Q: What is the target, and where does the binder sit?

A: It is a YacL family protein from Pontibacterium. A 94-residue minibinder pairs with its N-terminal strand and touches a neighbouring loop and helix. All structures and binding outcomes here are computed predictions, not measurements.

Q: The target sequence is: MEYEFSQDFTGPEARFSMGHEALGYWLTQEVGDRADKIASLFKALNDLTQGTAWDFVLDGFEYDLLLSRNDATVKAHSLNAGDEADLEEDMDFYDAESSARCGLEDFASLLKDWAEFVGYAG

The starting binder is: SALAERERVSRREYEEALRRIEEYVRRRGSVEAFEAALMRTRLRYIRREDGSAELRLVVPPDALEEEVEFFRVIFRFFPENFRELRRFLERLRQ

A model of the two together, with the target as the first chain:
């Protein structure tokens, strides 16, 4: 999984290679440099890794994050408009910018990199 | 990692840089020129498929060395202070 972080005068941004664009949008818009969000994500990763949790869900304004012991998925709320019953059946109709999935280990590495980039002191 | 090697600056060092920026801008007579160069400057981190990573400051090719030194300090301070910097630059226009 290839990605770029940039920080200009207007703030930090994450951009991902094709197929993972939603991770960039979610990380930029829903997580940012907010220490409480970053801390809760690290706690969730620790719980999944130690086997004290099976999954974790973080509801956002525009995106939801779903973690399992094997992977991480980001999904845009626009996919929920009348589509809840269809998510299992019609995933191939989703815009590539509306959802993204990666392995849990890749997500953990991503979060570590992002936290260091934005100056998280946790 | 490249991110772990990123040096941070203290609040004191950042405030000293702001004072030096003020002196520099008054000598040059243009807050707008300084801000335009700053707006074209970005800190960039790339993680590639092979696991390699790179961290660099990307500056405009016509930026002066003195300006680049200011940008290095600005981008080593935490991003939540860019609003503070913007207000500082607005005051210098007065």

How do they meet?

A: Binder Leu43, Tyr45 and Arg47 form backbone hydrogen bonds with target Gln7, Phe5 and Tyr3. Binder Leu38, Met39, Phe82, Leu85 and Arg86 surround target Phe9, while binder Leu3 and Arg6 reach the target helix at Phe117.

Q: What do the binder replacements E49P, L55S and P79H do?

A: Predicted binding is much weaker, so the start remains the incumbent, the best design so far and the basis of the next round. Binder His79 gains contact with target Val118, but Pro49 loses the hydrogen bond to target Met1. Serine at 55 may also undermine the binder's hydrophobic packing.

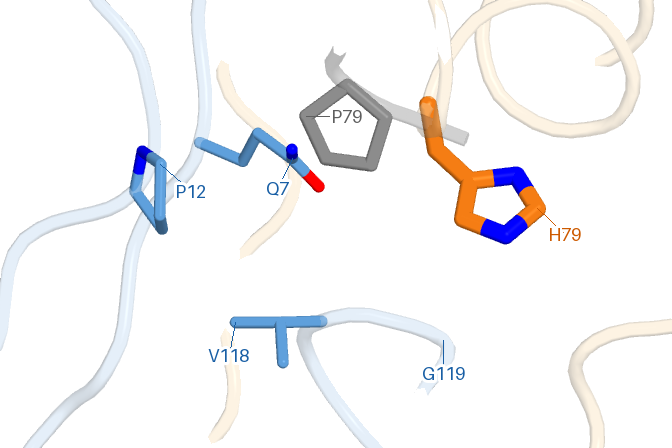
P79H near target Gln7, Pro12, Val118 and Gly119, with the old side chain gray, the new one orange and target residues blue. The close-ups each come from a single predicted structure, whose polar contacts are dashed; the description keeps to bonds found in a majority of the models.

Q: And R8Q, Y45D and F78I?

A: The modelled interface deteriorates sharply, and no reliable pose emerges. Binder Tyr45 normally lies against target Phe5 and Phe117 and hydrogen-bonds to Asp113. Aspartate removes the ring and brings acid toward acid, making it the likeliest culprit.

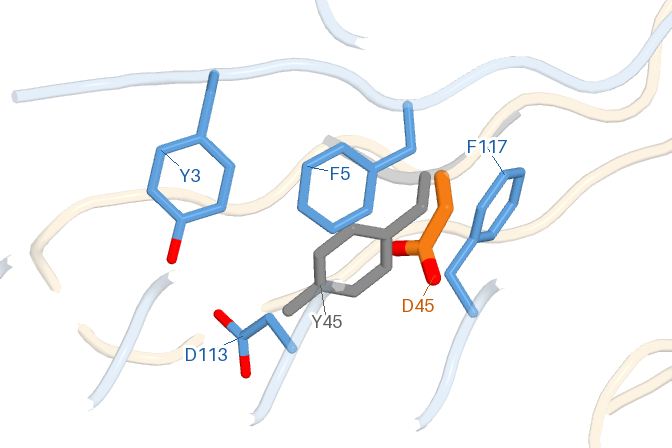
Y45D with target Tyr3, Phe5, Asp113 and Phe117.

Q: What about A4L, E35G, R47I and R86I?

A: They are predicted to impair binding. Binder Ile47 keeps the strand pairing but cannot make arginine's salt bridge to target Asp113, which also loses its hydrogen bond from binder Tyr45. New packing of binder Leu4 against the target helix apparently fails to compensate.

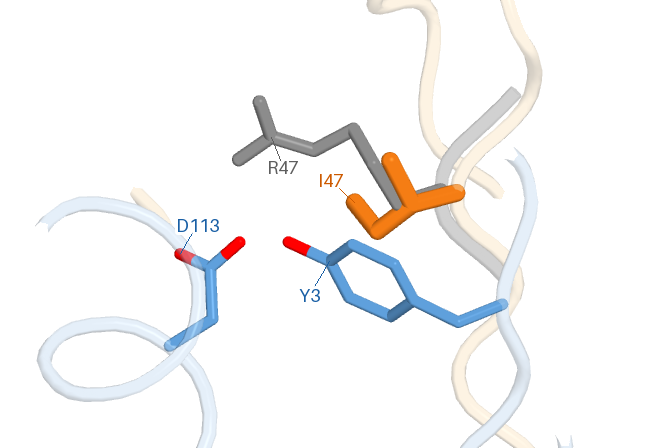
R47I with target Tyr3 and Asp113.

Q: How do R8S, T41S and R44N fare?

A: Predicted binding is essentially unchanged, and the incumbent stays. Binder Asn44 trades a salt bridge with target Glu4 for a hydrogen bond, suggesting that a neutral polar partner can serve there.

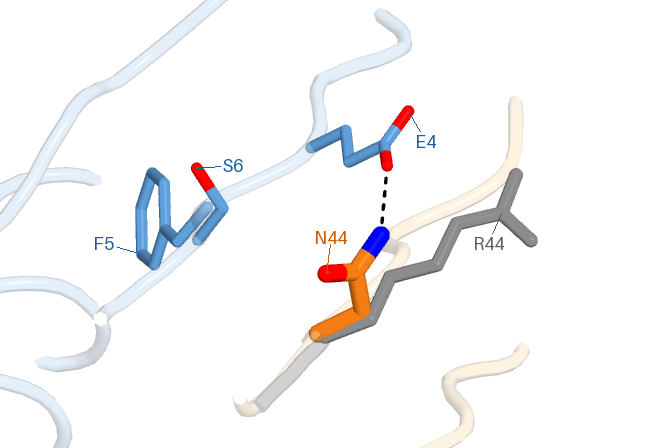
R44N with target Glu4, Phe5 and Ser6.

Q: And A4R, E35L and A36S?

A: The modelled interface is about as good as before, so these are not kept. Binder Arg4 approaches the similarly charged target Lys112, while binder Leu89 picks up contact with target Phe9. The effects may be small or may cancel.

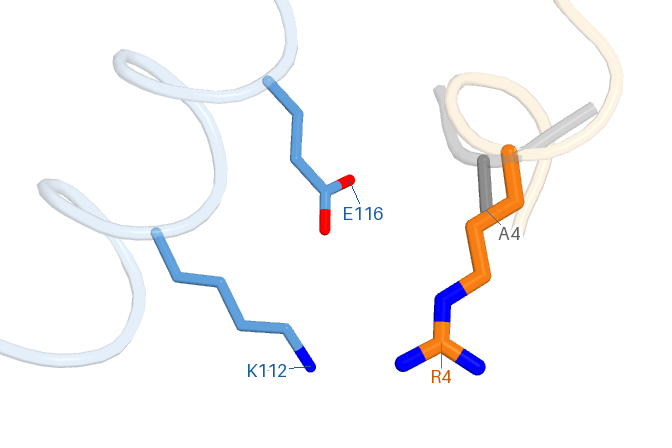
A4R with target Lys112 and Glu116.

Q: What does E65P do alone?

A: It is computed to be favorable and joins the incumbent. Neither residue keeps any contact with the target, although binder Leu89 now reaches target Phe9. Proline may stiffen the binder's third helix locally; the contacts give no clear explanation.

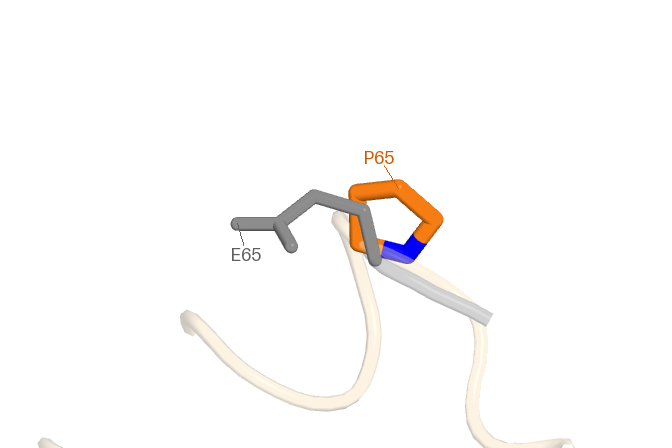
E65P, with no target residue close enough to draw.

Q: What follows from E7R, R47K and F78R?

A: Predicted binding is stronger, and all three carry forward. Binder Lys47 preserves the salt bridge to target Asp113. The new arginines make no lasting contact, but binder Arg8 gains a hydrogen bond to the backbone of target Phe117, and binder Arg83 pairs with target Asp33. Extra positive charge plausibly suits this acidic target.

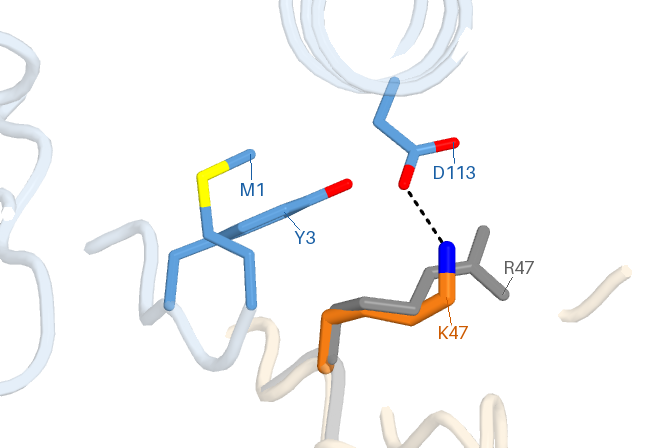
R47K with target Met1, Tyr3 and Asp113.

Q: How about L3V, A4G and K47E?

A: This round is computed to be strongly unfavorable. Binder Glu47 puts a negative charge beside target Asp113, probably turning attraction into repulsion. The shorter binder Val3 also falls short of that aspartate, though binder Gly4 gains a backbone hydrogen bond to target Glu116.

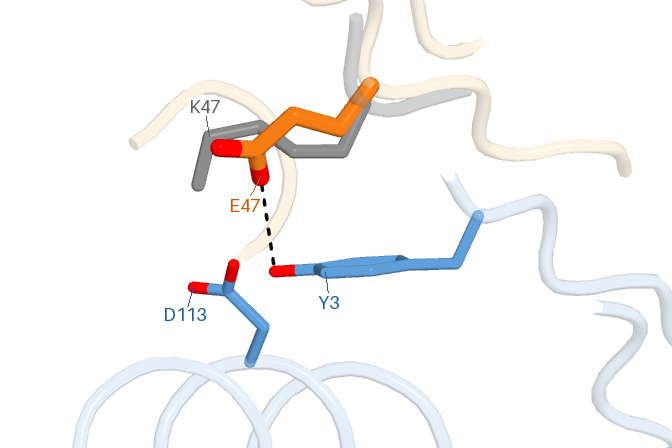
K47E with target Tyr3 and Asp113.

Q: And R44T, F75A and R83E?

A: Predicted binding is far weaker. Binder Thr44 and Glu83 give up salt bridges to target Glu4 and Asp33, and binder Ala75 lacks the ring that covers target Gln7 and Asp8. Any of these losses could contribute.

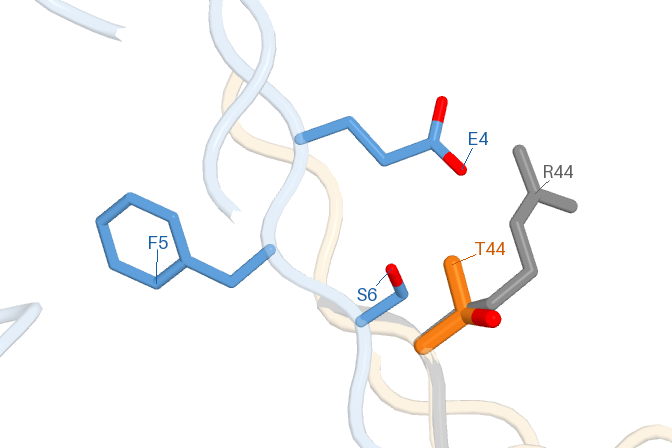
R44T with target Glu4, Phe5 and Ser6.

Q: What comes of R8L, K47I, E49Q and L55W?

A: They are predicted to impair binding severely, leaving the binder's placement uncertain. Binder Leu8 and Ile47 cannot supply their predecessors' polar links to the target helix. Tryptophan may also be too bulky where binder Leu55 meets target Phe117.

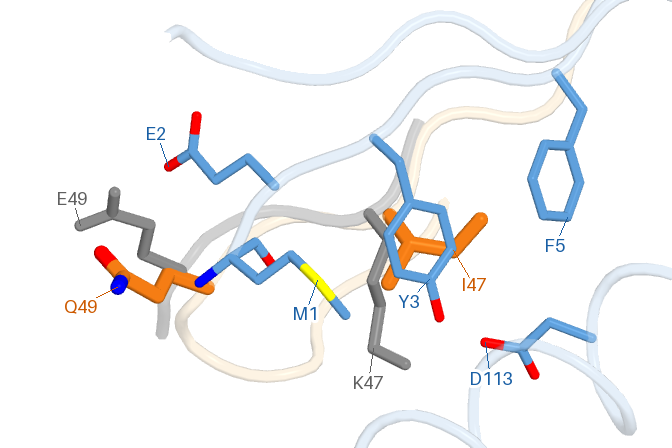
K47I and E49Q with target Met1, Glu2, Tyr3, Phe5 and Asp113.

Q: What about R8F, E35I, A37V and V73L?

A: The modelled interface improves, making this the incumbent. Binder Phe8 rests against target Gly119 instead of hydrogen-bonding to the backbone of Glu116 and Phe117. Binder Arg78 gains a hydrogen bond to that glycine's backbone, and binder Pro79 and Leu89 reach target Asp33 and Phe9. The other three replacements lack steady target contacts and may act through the fold.

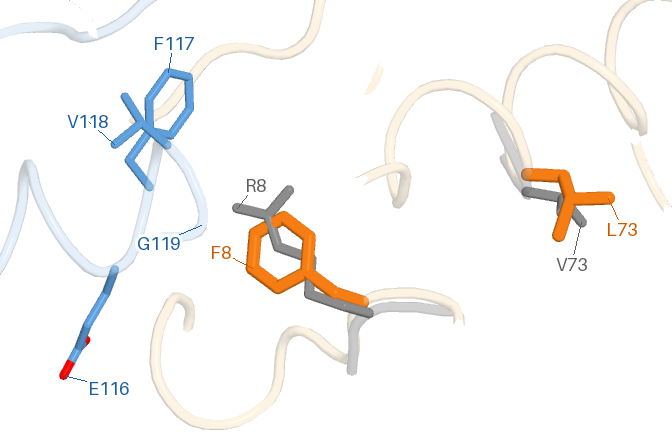
R8F and V73L with target Glu116, Phe117, Val118 and Gly119.

Q: How do R6M, F75R and L89V turn out?

A: Predicted binding is much weaker. Each removes a contact: binder Met6 loses the hydrogen bond to the backbone of target Phe117, binder Arg75 leaves target Gln7 and Asp8, and binder Val89 no longer reaches target Phe9.

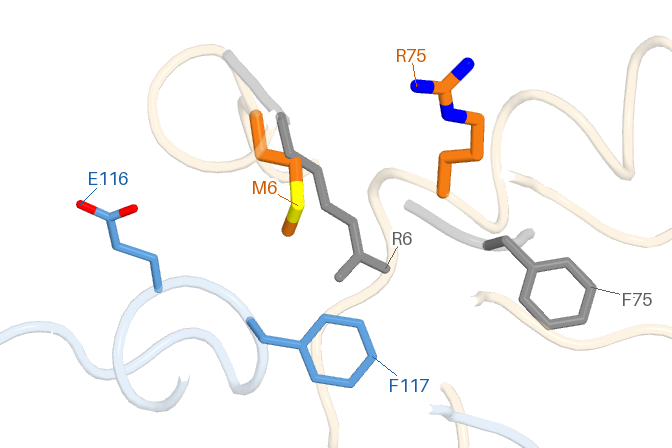
F75R and R6M with target Glu116 and Phe117, the old binder laid onto the new pose.

Q: And K47D, R48G and E49V?

A: The modelled interface deteriorates. Binder Asp47 loses both the salt bridge to target Asp113 and the backbone pairing with Tyr3. Binder Tyr45 and Ile46 shed contacts too, as though charge repulsion and a flexible glycine fray the strand.

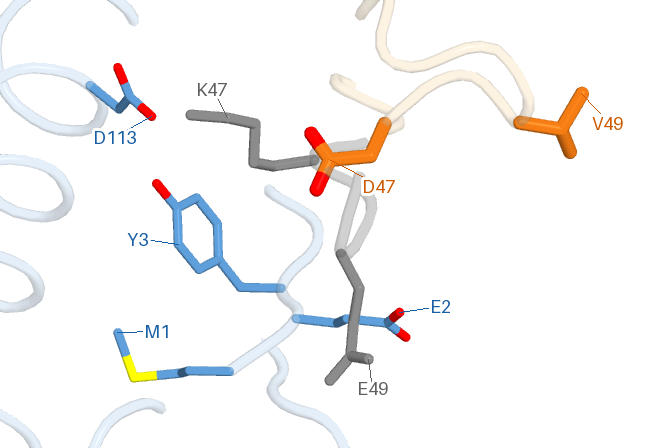
K47D and E49V with target Met1, Glu2, Tyr3 and Asp113.

Q: What do F8R, V25I and K47R give?

A: They are computed to be highly unfavorable. Binder Arg47 retains lysine's contacts, so the cause may lie elsewhere. Target Gly119 loses both the packing from binder position 8 and the hydrogen bond from binder Arg78. Binder Ile25, off the interface, could also disturb the fold.

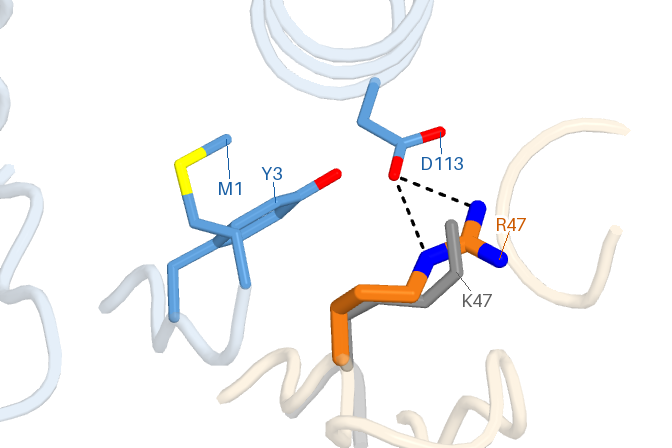
K47R with target Met1, Tyr3 and Asp113.

Q: How about A2V, V58L and F82M?

A: They are predicted to improve binding and enter the incumbent. Binder Met82 still touches target Phe9, and its flexible chain may fit that ring better. Binder Arg44 and Arg86 add packing against target Glu4 and Thr10. Binder Val2 and Leu58 make no persistent contact but could share the credit.

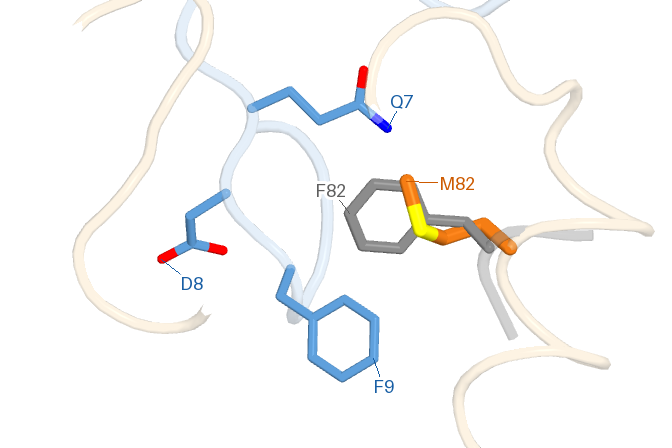
F82M with target Gln7, Asp8 and Phe9.

Q: And F8V by itself?

A: Predicted binding holds level, and the incumbent keeps Phe8. Valine still touches target Gly119, though not Val118, so an aromatic ring seems unnecessary here.

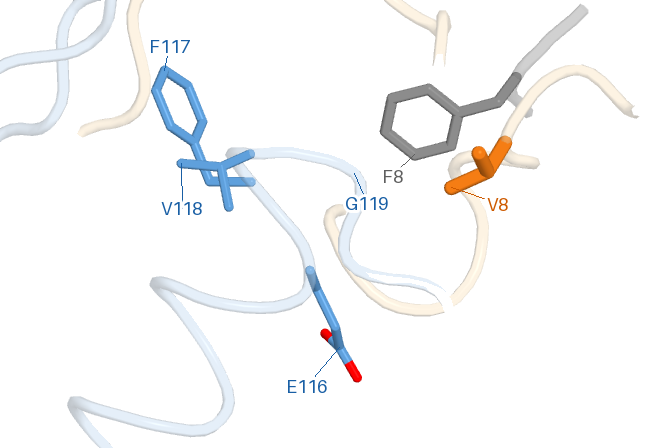
F8V with target Glu116, Phe117, Val118 and Gly119.

Q: What happens with L38I, K47I and L85V?

A: The modelled interface deteriorates greatly. Binder Ile47 again forfeits the salt bridge to target Asp113. Binder Ile38 and Val85 still touch target Phe9, but their beta-branched side chains may suit their helices less well than leucine.

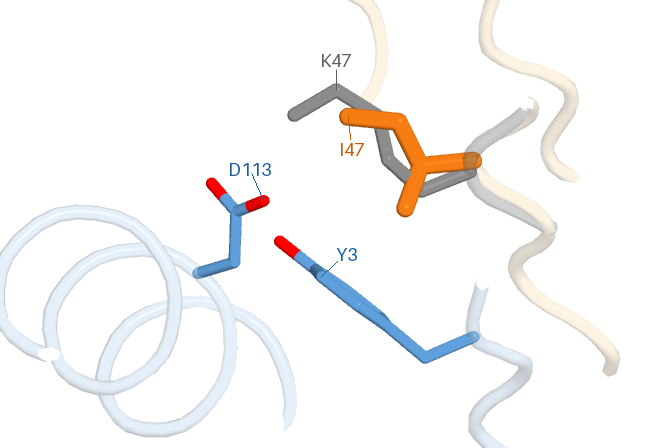
K47I with target Tyr3 and Asp113.

Q: Which design is best overall?

A: The incumbent from the A2V, V58L and F82M round, which also carries E65P, E7R, R47K, F78R, R8F, E35I, A37V and V73L. Its predicted binding is far stronger than the start's, and its interface is confidently modelled.

Its sequence is: SVLAERRFVSRREYEEALRRIEEYVRRRGSVEAFIAVLMRTRLRYIKREDGSAELRLLVPPDALPEEVEFFRLIFRFRPENMRELRRFLERLRQ

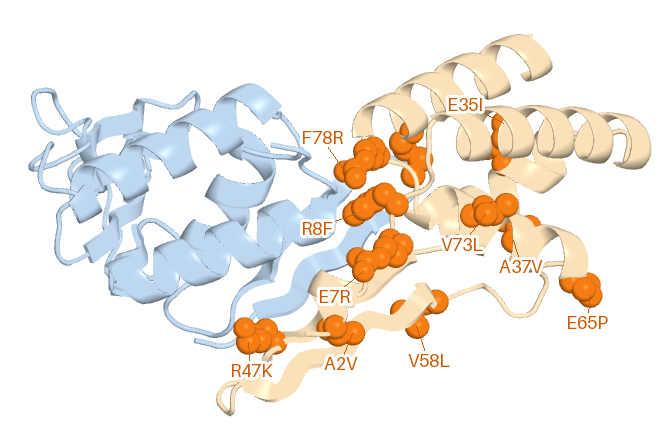
The final complex, target pale blue and binder pale orange, with side chains that differ from the start as orange spheres.

Q: What does this target want from a binder?

A: The predictions favor a binder strand spanning positions 43 to 47, with Tyr45 against the target's aromatic rings, a positive residue at 47 facing target Asp113, and a hydrogen-bond donor at 44 for target Glu4. They favor enclosing target Phe9 with hydrophobic binder Leu38, Met39, Met82, Leu85 and Leu89. Around these, they prefer the binder's Phe75 ring over target Gln7 and Asp8, a hydrophobic residue at 8 beside target Gly119, and arginines at 6, 78 and 83 for the target's backbone and Asp33.

They disfavor acidic or hydrophobic residues at binder position 47 and losing the rings at 45 or 75. Most rounds combine replacements, so these individual preferences remain inferences.